# Shaping a minibinder against a bacterial alpha/beta hydrolase

Let's begin with an isoleucine on a strand of our target, a bacterial alpha/beta hydrolase. It offers a partner two things at once: a backbone for hydrogen bonding and a greasy side chain to lean against. Our 93-residue minibinder starts with a strand laid alongside it.

Here is the target: MGGMLASRFSLMYEDIISNLILINPIGLENYLEYVEYKDINFFYKKELQLKPENIINYQKKNYYDGQWNKNYEVLASHLIGWVNGKDWKSLAKISANTYDMIFTGSVIEEFKNFKVPVSLIIGTRDRTGPGRNWKKAGINYDLGRYDLLGKRVKKINNNIRLIELNGLGHLPQIEDFEKFYSELDKVLLN

And here is the starting binder: GRRRRILEEFLADAAFIIAPNKETGEVKVFIFAPNLSFGGRSFLIVVTKKGDDERVEVSSRDDEISEEEREEAAEFARFVLRLALAMLERRNR

Modelled complex:
């Protein structure tokens, strides 16, 4: 979400920007090409049904390659606290609006138009694929292939600098902080 | 250390925009980042450096921002500012 907003901002205000840096962004593919449109009420109802076990299972599978430890549990506990809290109804509406913006606000088609330097930092094991569970009938496209998406973005605009963090997933700073920081330092600061 | 913990609290899908003003020497960095400690809500953080002065402004769309949230965002913003300044220095070589 932040990556999509920052990309849109950078396309609108190119004259005041020297660099755009994107870290494991979503929005590197137009999800509505592959998935059924769902309105905000669909996402709101889905979020209201979210339970702690769903959060844990999702993160374990999709963020941490089936691994789970106390650090991951502590980080998940914040969302679990919100989900169990009295304010979740209001937060679920905000979350539903965020999902709607992700699906209806595609920016990848405009990446060819970037005039400013863009650095794209990707954990190649990331498989984040919004809408995977409601793909259009007959669609075989494999959403969230971050091992392929960076290269695809390079083909769209070869001036985008691609930095691949091999073996790291959606949250590389959590999975292997020293590798993340070392690679970031090598590529961005040298 | 502290820097590591701050990085661990901010989710992926972060982005930052570096906006130097060549006429004044002022550098602005716009940071779009979710934060795990606060339900994954996205913040817009604007850090401005002019000379020795650094200022951090933190915004969240619909929620009041607590003092704790401001402190964490400010620490993250200062880290990102140091990264941005190093990138600008390298570019000028």
């Amino acid at each position: 979400m932040g990556g999509m907003l920052a990309s849109r901002f950078s396309l609108m205000y190119e004259d005041i920007i020297s660099n755009l840096i994107l870290i494991n962004p979503i929005g590197l593919e137009n999800y509505l090409e592959y998935v059924e449109y769902k309105d905000i009420n669909f996402f709101y109802k889905k979020e209201l049904q979210l339970k702690p076990e769903n959060i844990i299972n999702y993160q374990k599978k999709n963020y941490y390659d089936g691994q789970w430890n106390k650090n991951y549990e502590v980080l998940a506990s914040h969302l679990i606290g919100w989900v169990n809290g009295k304010d979740w109804k209001s937060l679920a509406k905000i979350s539903a609006n965020t999902y709607d913006m992700i699906f209806t606000g595609s920016v990848i088609e405009e990446f060819k138009n970037f005039k400013v330097p863009v650095s794209l930092i990707i954990g190649t094991r990331d498989r984040t694929g919004p809408g995977r569970n409601w793909k259009k009938a007959g669609i075989n496209y494999d959403l969230g292939r971050y091992d392929l998406l960076g290269k695809r973005v390079k083909k769209i605009n070869n001036n985008i600098r691609l930095i691949e963090l091999n073996g790291l997933g959606h949250l590389p700073q959590i999975e292997d902080f020293e590798k993340f920081y070392s690679e970031l330092d090598k590529v961005l600061l040298n | 250390g502290r820097r590591r913990r701050i990085l661990e609290e901010f989710l992926a899908d972060a982005a930052f925009i570096i906006a130097p003003n060549k006429e004044t020497g002022e550098v602005k960095v716009f940071i779009f980042a979710p934060n795990l400690s606060f339900g994954g809500r996205s913040f817009l953080i604007v850090v401005t450096k002019k000379g020795d002065d650094e200022r951090v402004e933190v915004s969240s769309r619909d929620d009041e921002i607590s003092e704790e949230e401001r402190e964490e965002a400010a620490e993250f913003a200062r880290f990102v500012l140091r990264l941005a300044l190093a990138m600008l220095e390298r570019r000028n070589r």

Every structure and binding effect here is computed rather than measured, so any of them may be mistaken.

The binder's first strand pairs with the target's S18 to I23, its second covers the target's opening helix, and its own helices reach the target's F177, Y181 and L188. Every change is made in the binder, on the best design so far.

## R4Y/A15P/A19G

R4Y/A15P/A19G comes out far behind the start in the prediction. The model cannot place it reliably. R4 lay against the target's F177, while both alanines sat in the pairing strand. Proline lacks a backbone NH and glycine adds flexibility, so a disrupted strand is a plausible cause.

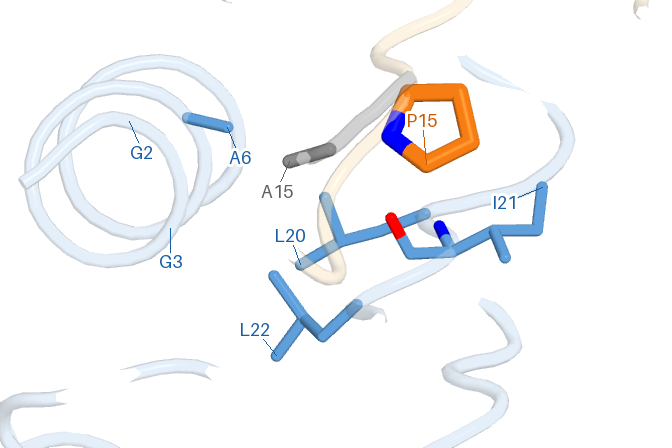
A15P, laid onto the earlier pose near the target's G2, G3, A6 and L22, with the old side chain gray, the new one orange and the target blue. Only one of the repeated predictions is pictured each time, with dashes for its possible hydrogen bonds; the description keeps to bonds found in a majority of the models.

## E8L/F32I

E8L/F32I is expected to be a much weaker binder than the start. Again, no dependable pose emerges. E8 rested on the target's I174, and F32 covered its G2, L5 and A6. Small target residues leave room for a broad ring, which isoleucine may fail to fill.

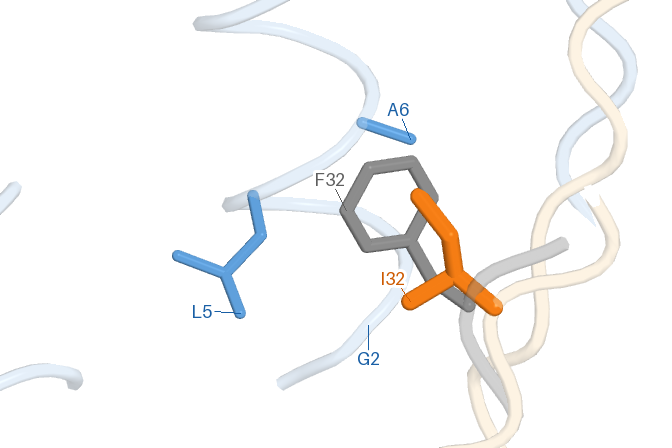
F32I beside the target's G2, L5 and A6.

## E8Q/I17V/F38Y

E8Q/I17V/F38Y scores above the start and becomes the best design so far. Q8 keeps the contact with the target's I174, adds F177 and hydrogen bonds with Q173, including its backbone. Glutamine can donate a hydrogen bond where glutamate cannot, which may explain the gain. V17 gives up the target's L20 but retains A6, F9 and I17, while Y38, like F38, only grazes its W82.

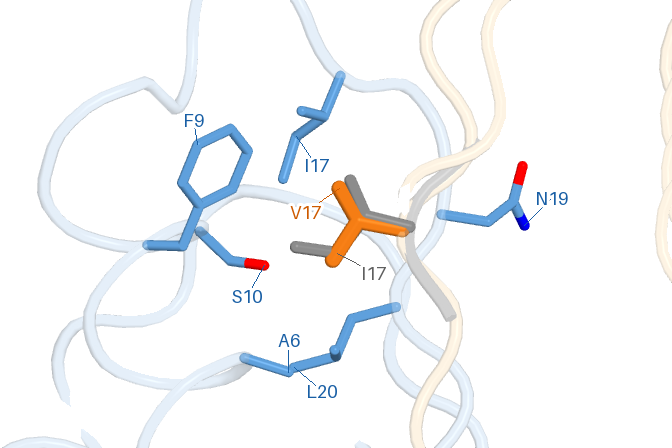
I17V among the target's A6, F9, I17 and L20.

## F10W/S37A

By the model, F10W/S37A is more likely to bind than the best design so far, so we keep it. Neither ring at position 10 holds a lasting contact. A37 still meets the target's H78 but loses serine's hydrogen bond, and the binder's R41 picks up the target's I94. These contacts don't readily explain the gain.

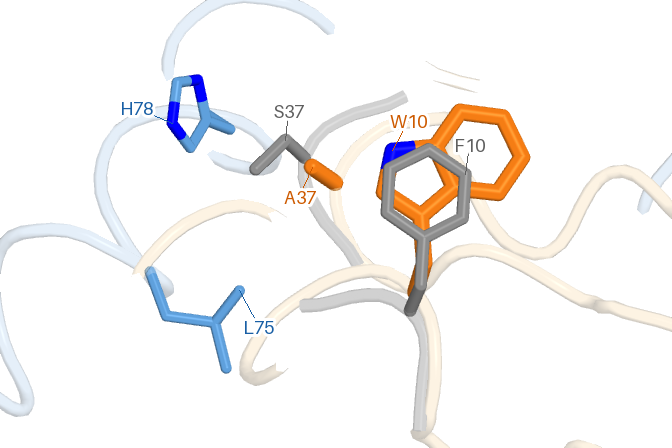
S37A and F10W, with the target's L75 and H78.

## E9D/I18R/P34K

The prediction puts E9D/I18R/P34K far behind the best design so far. The binder shifts position. I18 paired through its backbone with the target's S18 and N19, and R18 loses that pairing. The shorter D9 drops a hydrogen bond to the target's H78, and K34 leaves its M1 and G2. Swapping a strand-favoring isoleucine for a long, charged arginine may loosen this end.

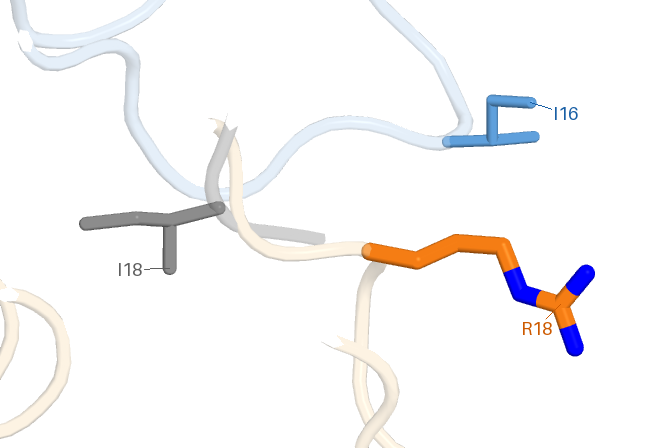
I18R near the target's I16, with the old binder laid onto the new pose.

## Q8E/F16H/P20W

Q8E/F16H/P20W scores far below the best design so far. Its placement is too uncertain to read. Previously, Q8 bonded to the target's Q173, F16 covered its I21 and I23, and P20 touched its S18. The start managed with E8, so suspicion falls more on the polar H16 or the bulky W20.

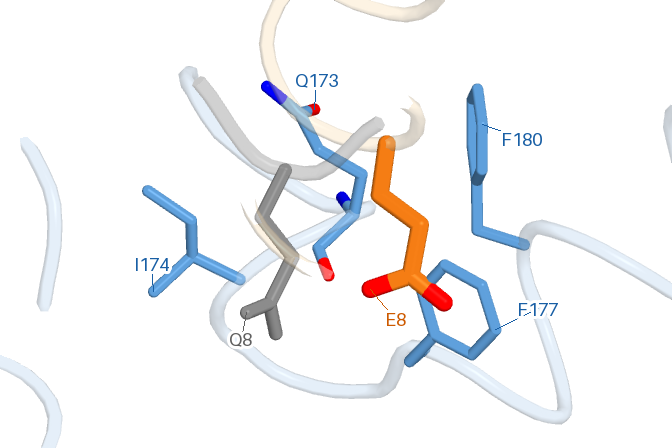
Q8E, laid onto the earlier pose beside the target's Q173, I174 and F177.

## L83R/M87L/R91Q

L83R/M87L/R91Q is expected to be a stronger binder, and it takes over as the best design so far. In the binder's second helix, L83 simply touched the target's L188. R83 keeps that contact, hydrogen bonds to Y181 and forms a salt bridge with D185. A long carbon stem with a charged tip suits this mixed surface, and probably outweighs L87 losing the target's I21 and Q91 losing a hydrogen bond to its S18.

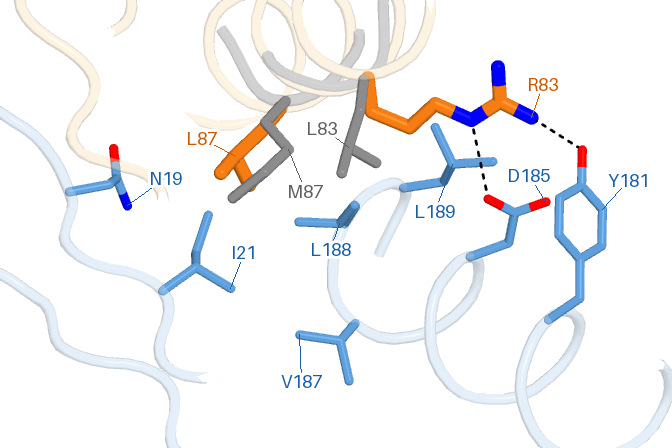
M87L and L83R facing the target's N19, I21, Y181, D185 and L188.

## L36I/R61P

L36I/R61P comes out level with the best design so far in the prediction, and we leave it aside. Both changes sit in loops. I36 gains a contact with the target's L171, while P61 loses arginine's hydrogen bond to its T98. These may cancel, or neither may matter much.

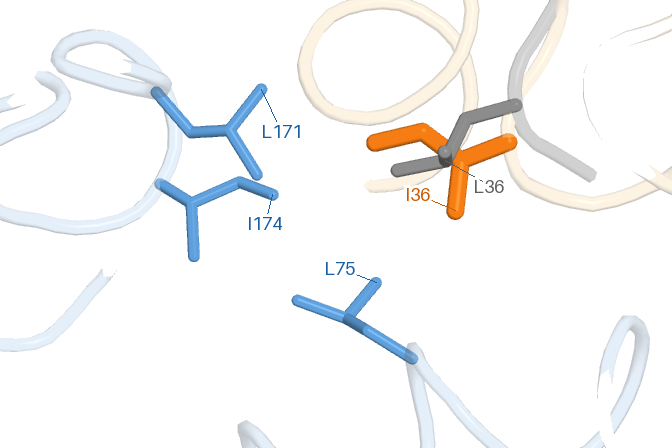
L36I near the target's L75, L171 and I174.

## N35S/L36I/F43Y/F76L

N35S/L36I/F43Y/F76L comes out ahead of the best design so far in the prediction, and all four changes carry forward. Positions 35, 43 and 76 have no stable target contact before or after, and I36 only brushes the surface. Elsewhere, the binder's L11 gains the target's I23 and its D13 gains M1, though other contacts fade. The benefit may come indirectly, through the binder's own fold.

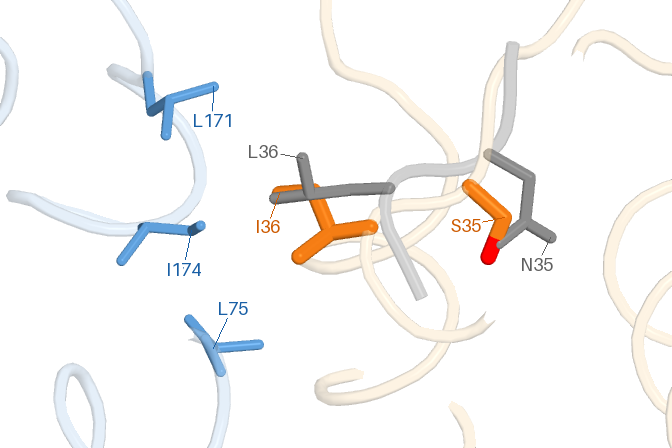
L36I and N35S, with the target's L75, L171 and I174.

## R4Y/L7D/A14D/R90I

The model finds R4Y/L7D/A14D/R90I far less likely to bind than the best design so far. The pose moves. Y4 loses the target's F177 and a salt bridge with E178, while D7 loses its Y181 and puts a charge against F177. D14 keeps its strand pairing, but I90 cannot make arginine's hydrogen bonds to the target's L188 and L189 backbone. Any of these losses could contribute.

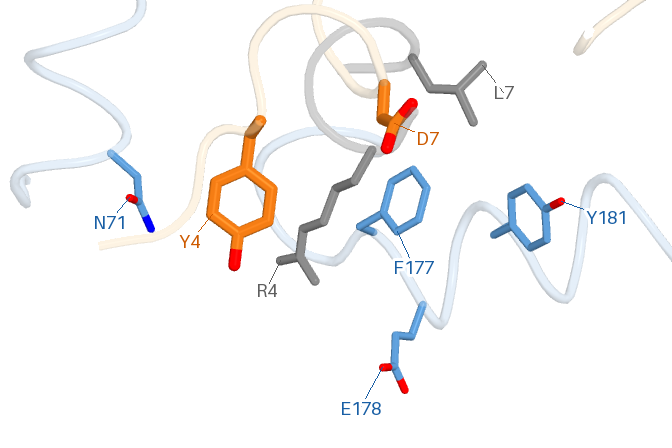
L7D and R4Y opposite the target's F177, E178 and Y181.

## A15N/F79Y

A15N/F79Y scores far below the best design so far. Yet both new side chains add hydrogen bonds: N15 to the backbone of the target's I23, and Y79 to its D185. Meanwhile, the binder's L11 loses I23, and its D13 loses contacts with M1 and G2. Asparagine may crowd a space that fits alanine, so extra bonds need not mean a better interface.

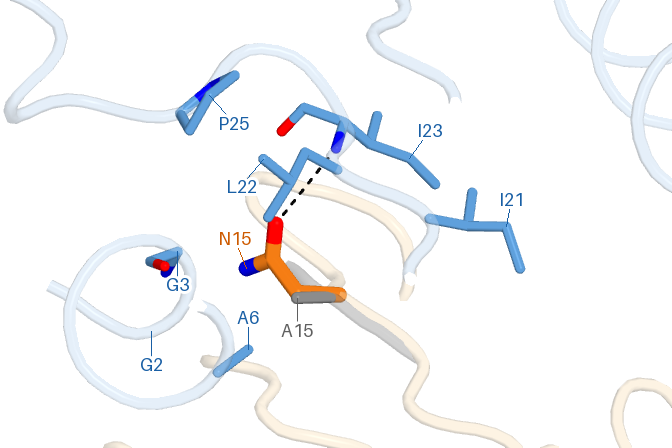
A15N among the target's G2, G3, L22 and I23.

## L7Q/F32D/F79M/R83K

We expect L7Q/F32D/F79M/R83K to be a weaker binder than the best design so far. Q7 preserves the contacts with the target's F177 and Y181, and K83 preserves the bonds to Y181 and D185. But D32 lets go of the target's L5, A6 and F9, and M79 leaves Y181. The missing aromatic rings look like the likelier cost.

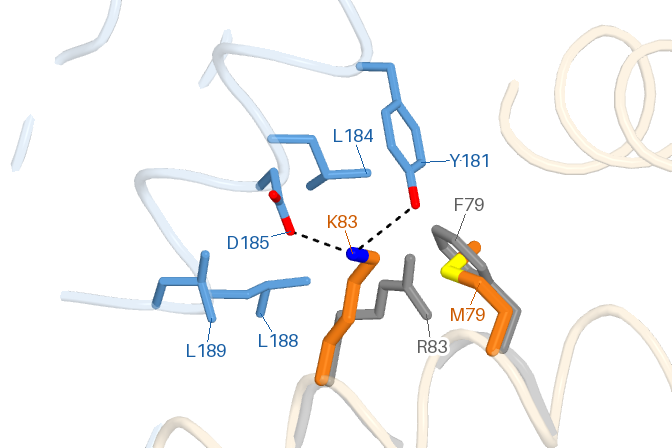
R83K and F79M near the target's Y181, D185 and L188.

## R61P/R93Q

R61P/R93Q scores about the same as the best design so far and is not retained. R61 skimmed the target's N97 and M101, and P61 touches its I94 instead. Position 93 has no persistent contact either way. Both positions appear peripheral.

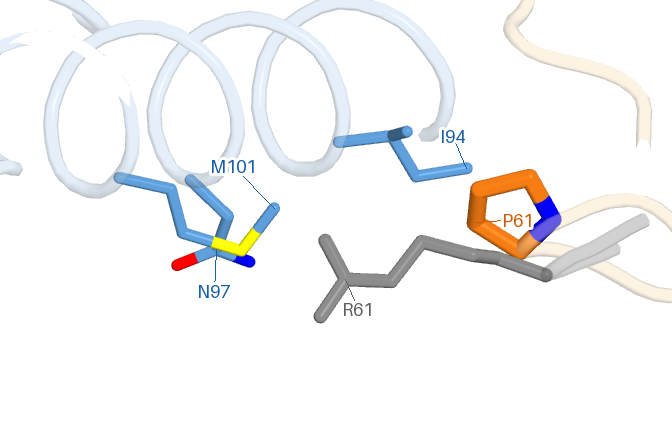
R61P beside the target's I94, N97 and M101.

## F16A/V17I/F32R

Against the best design so far, F16A/V17I/F32R falls far behind in the prediction. A16 keeps its backbone pairing with the target's I21 but no longer reaches I23 or L188. R32 loses the target's A6 and F9, bringing charge to a greasy patch. V17I restores the starting residue and a contact with A6, so the lost phenylalanines are the more probable cause.

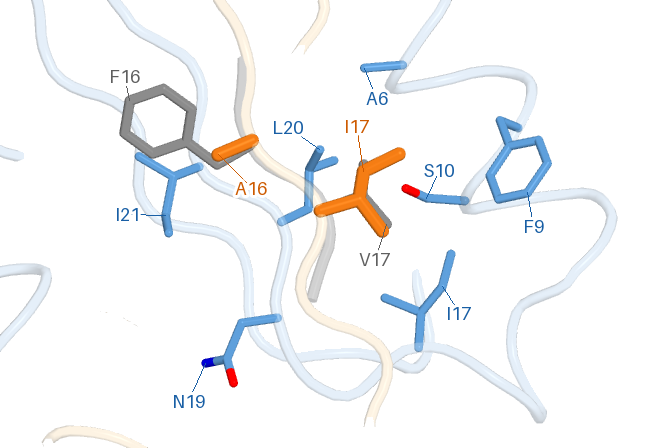
V17I and F16A along the target's A6, F9, I17 and I21.

## I18V/I36L

By the model, I18V/I36L is about as likely to bind as the best design so far, which stays in place. V18 preserves the pairing with the target's S18 and N19, suggesting that either branched, strand-favoring residue serves. L36 only grazes the target, as I36 did, so L36I probably contributed little earlier.

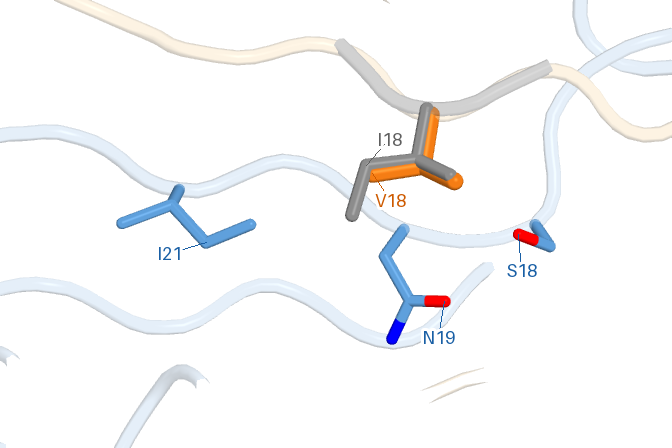
I18V alongside the target's S18, N19 and I21.

## P20A/Y38N

P20A/Y38N comes out behind the best design so far in the prediction. A20 has only a faint contact with the target's S18, where proline rested, and the binder's I18 loses a hydrogen bond to that serine. N38 gives up a marginal touch on the target's W82. Proline's rigidity may help hold the strand's end.

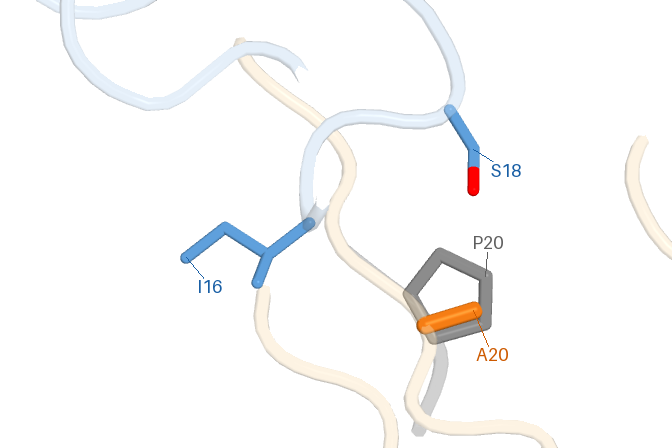
P20A near the target's I16 and S18.

## E9K/F16Y

E9K/F16Y is expected to be a much weaker binder than the best design so far. K9 reverses a charge and slips away from the target's L75. Y16 still covers the target's I21 and I23 but loses L188, and the binder's L11 and A37 lose contacts too. The added hydroxyl may sit poorly on this oily surface, though we cannot separate it from the charge reversal.

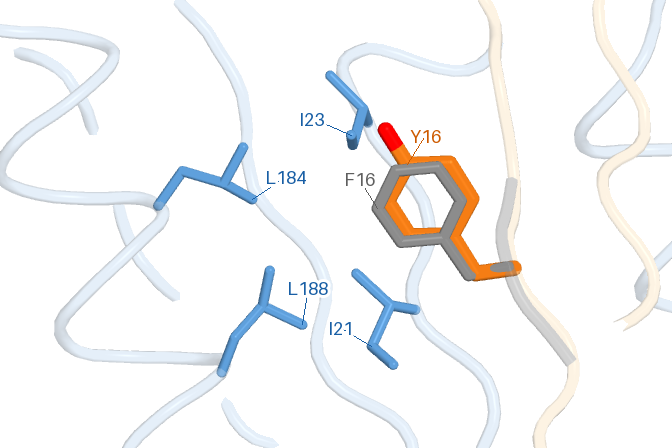
F16Y facing the target's I21, I23, L184 and L188.

## What this target wants

The best design overall combines E8Q/I17V/F38Y, F10W/S37A, L83R/M87L/R91Q and N35S/L36I/F43Y/F76L. It scores far above the start, with a confidently predicted interface.

Here is its sequence: GRRRRILQEWLADAAFVIAPNKETGEVKVFIFAPSIAYGGRSYLIVVTKKGDDERVEVSSRDDEISEEEREEAAELARFVLRRALALLERQNR

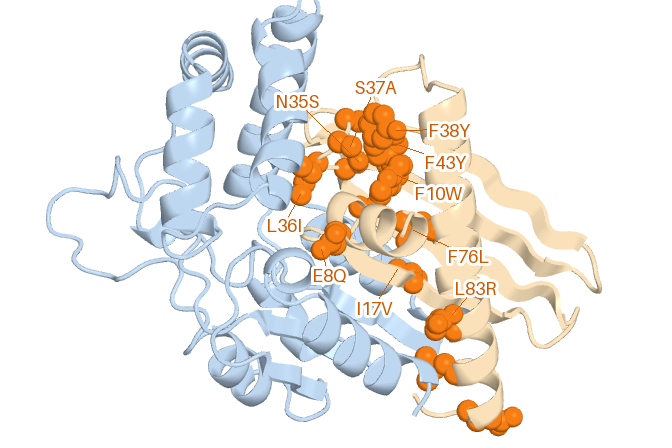
The final complex, with the target pale blue, the binder pale orange and side chains that differ from the start as orange spheres.

Most changes arrive in groups, so individual preferences remain inferences. The predictions favor a binder strand paired with the target's S18 to I23, with a small alanine at 15, isoleucine or valine at 18 and proline at 20. Just before it, the binder's D13 hydrogen bonds to the backbone at the target's N-terminus.

They favor phenylalanine at binder position 16, over the target's I21, I23 and L188, and at 32, over its G2, L5, A6 and F9. Every mutant replacing either ring scores lower.

On the binder's helices, they favor R4, L7 and Q8 around the target's F177, with F79 against its Y181. A long, positive side chain at 83 reaches the target's D185, and R90 bonds to the backbone at its C-terminus. Binder positions 36, 61 and 93 appear tolerant.

What the predictions suggest avoiding is proline or glycine in the middle of the pairing strand, polar groups on the greasy patches, and new hydrogen bonds that come at the expense of the existing fit.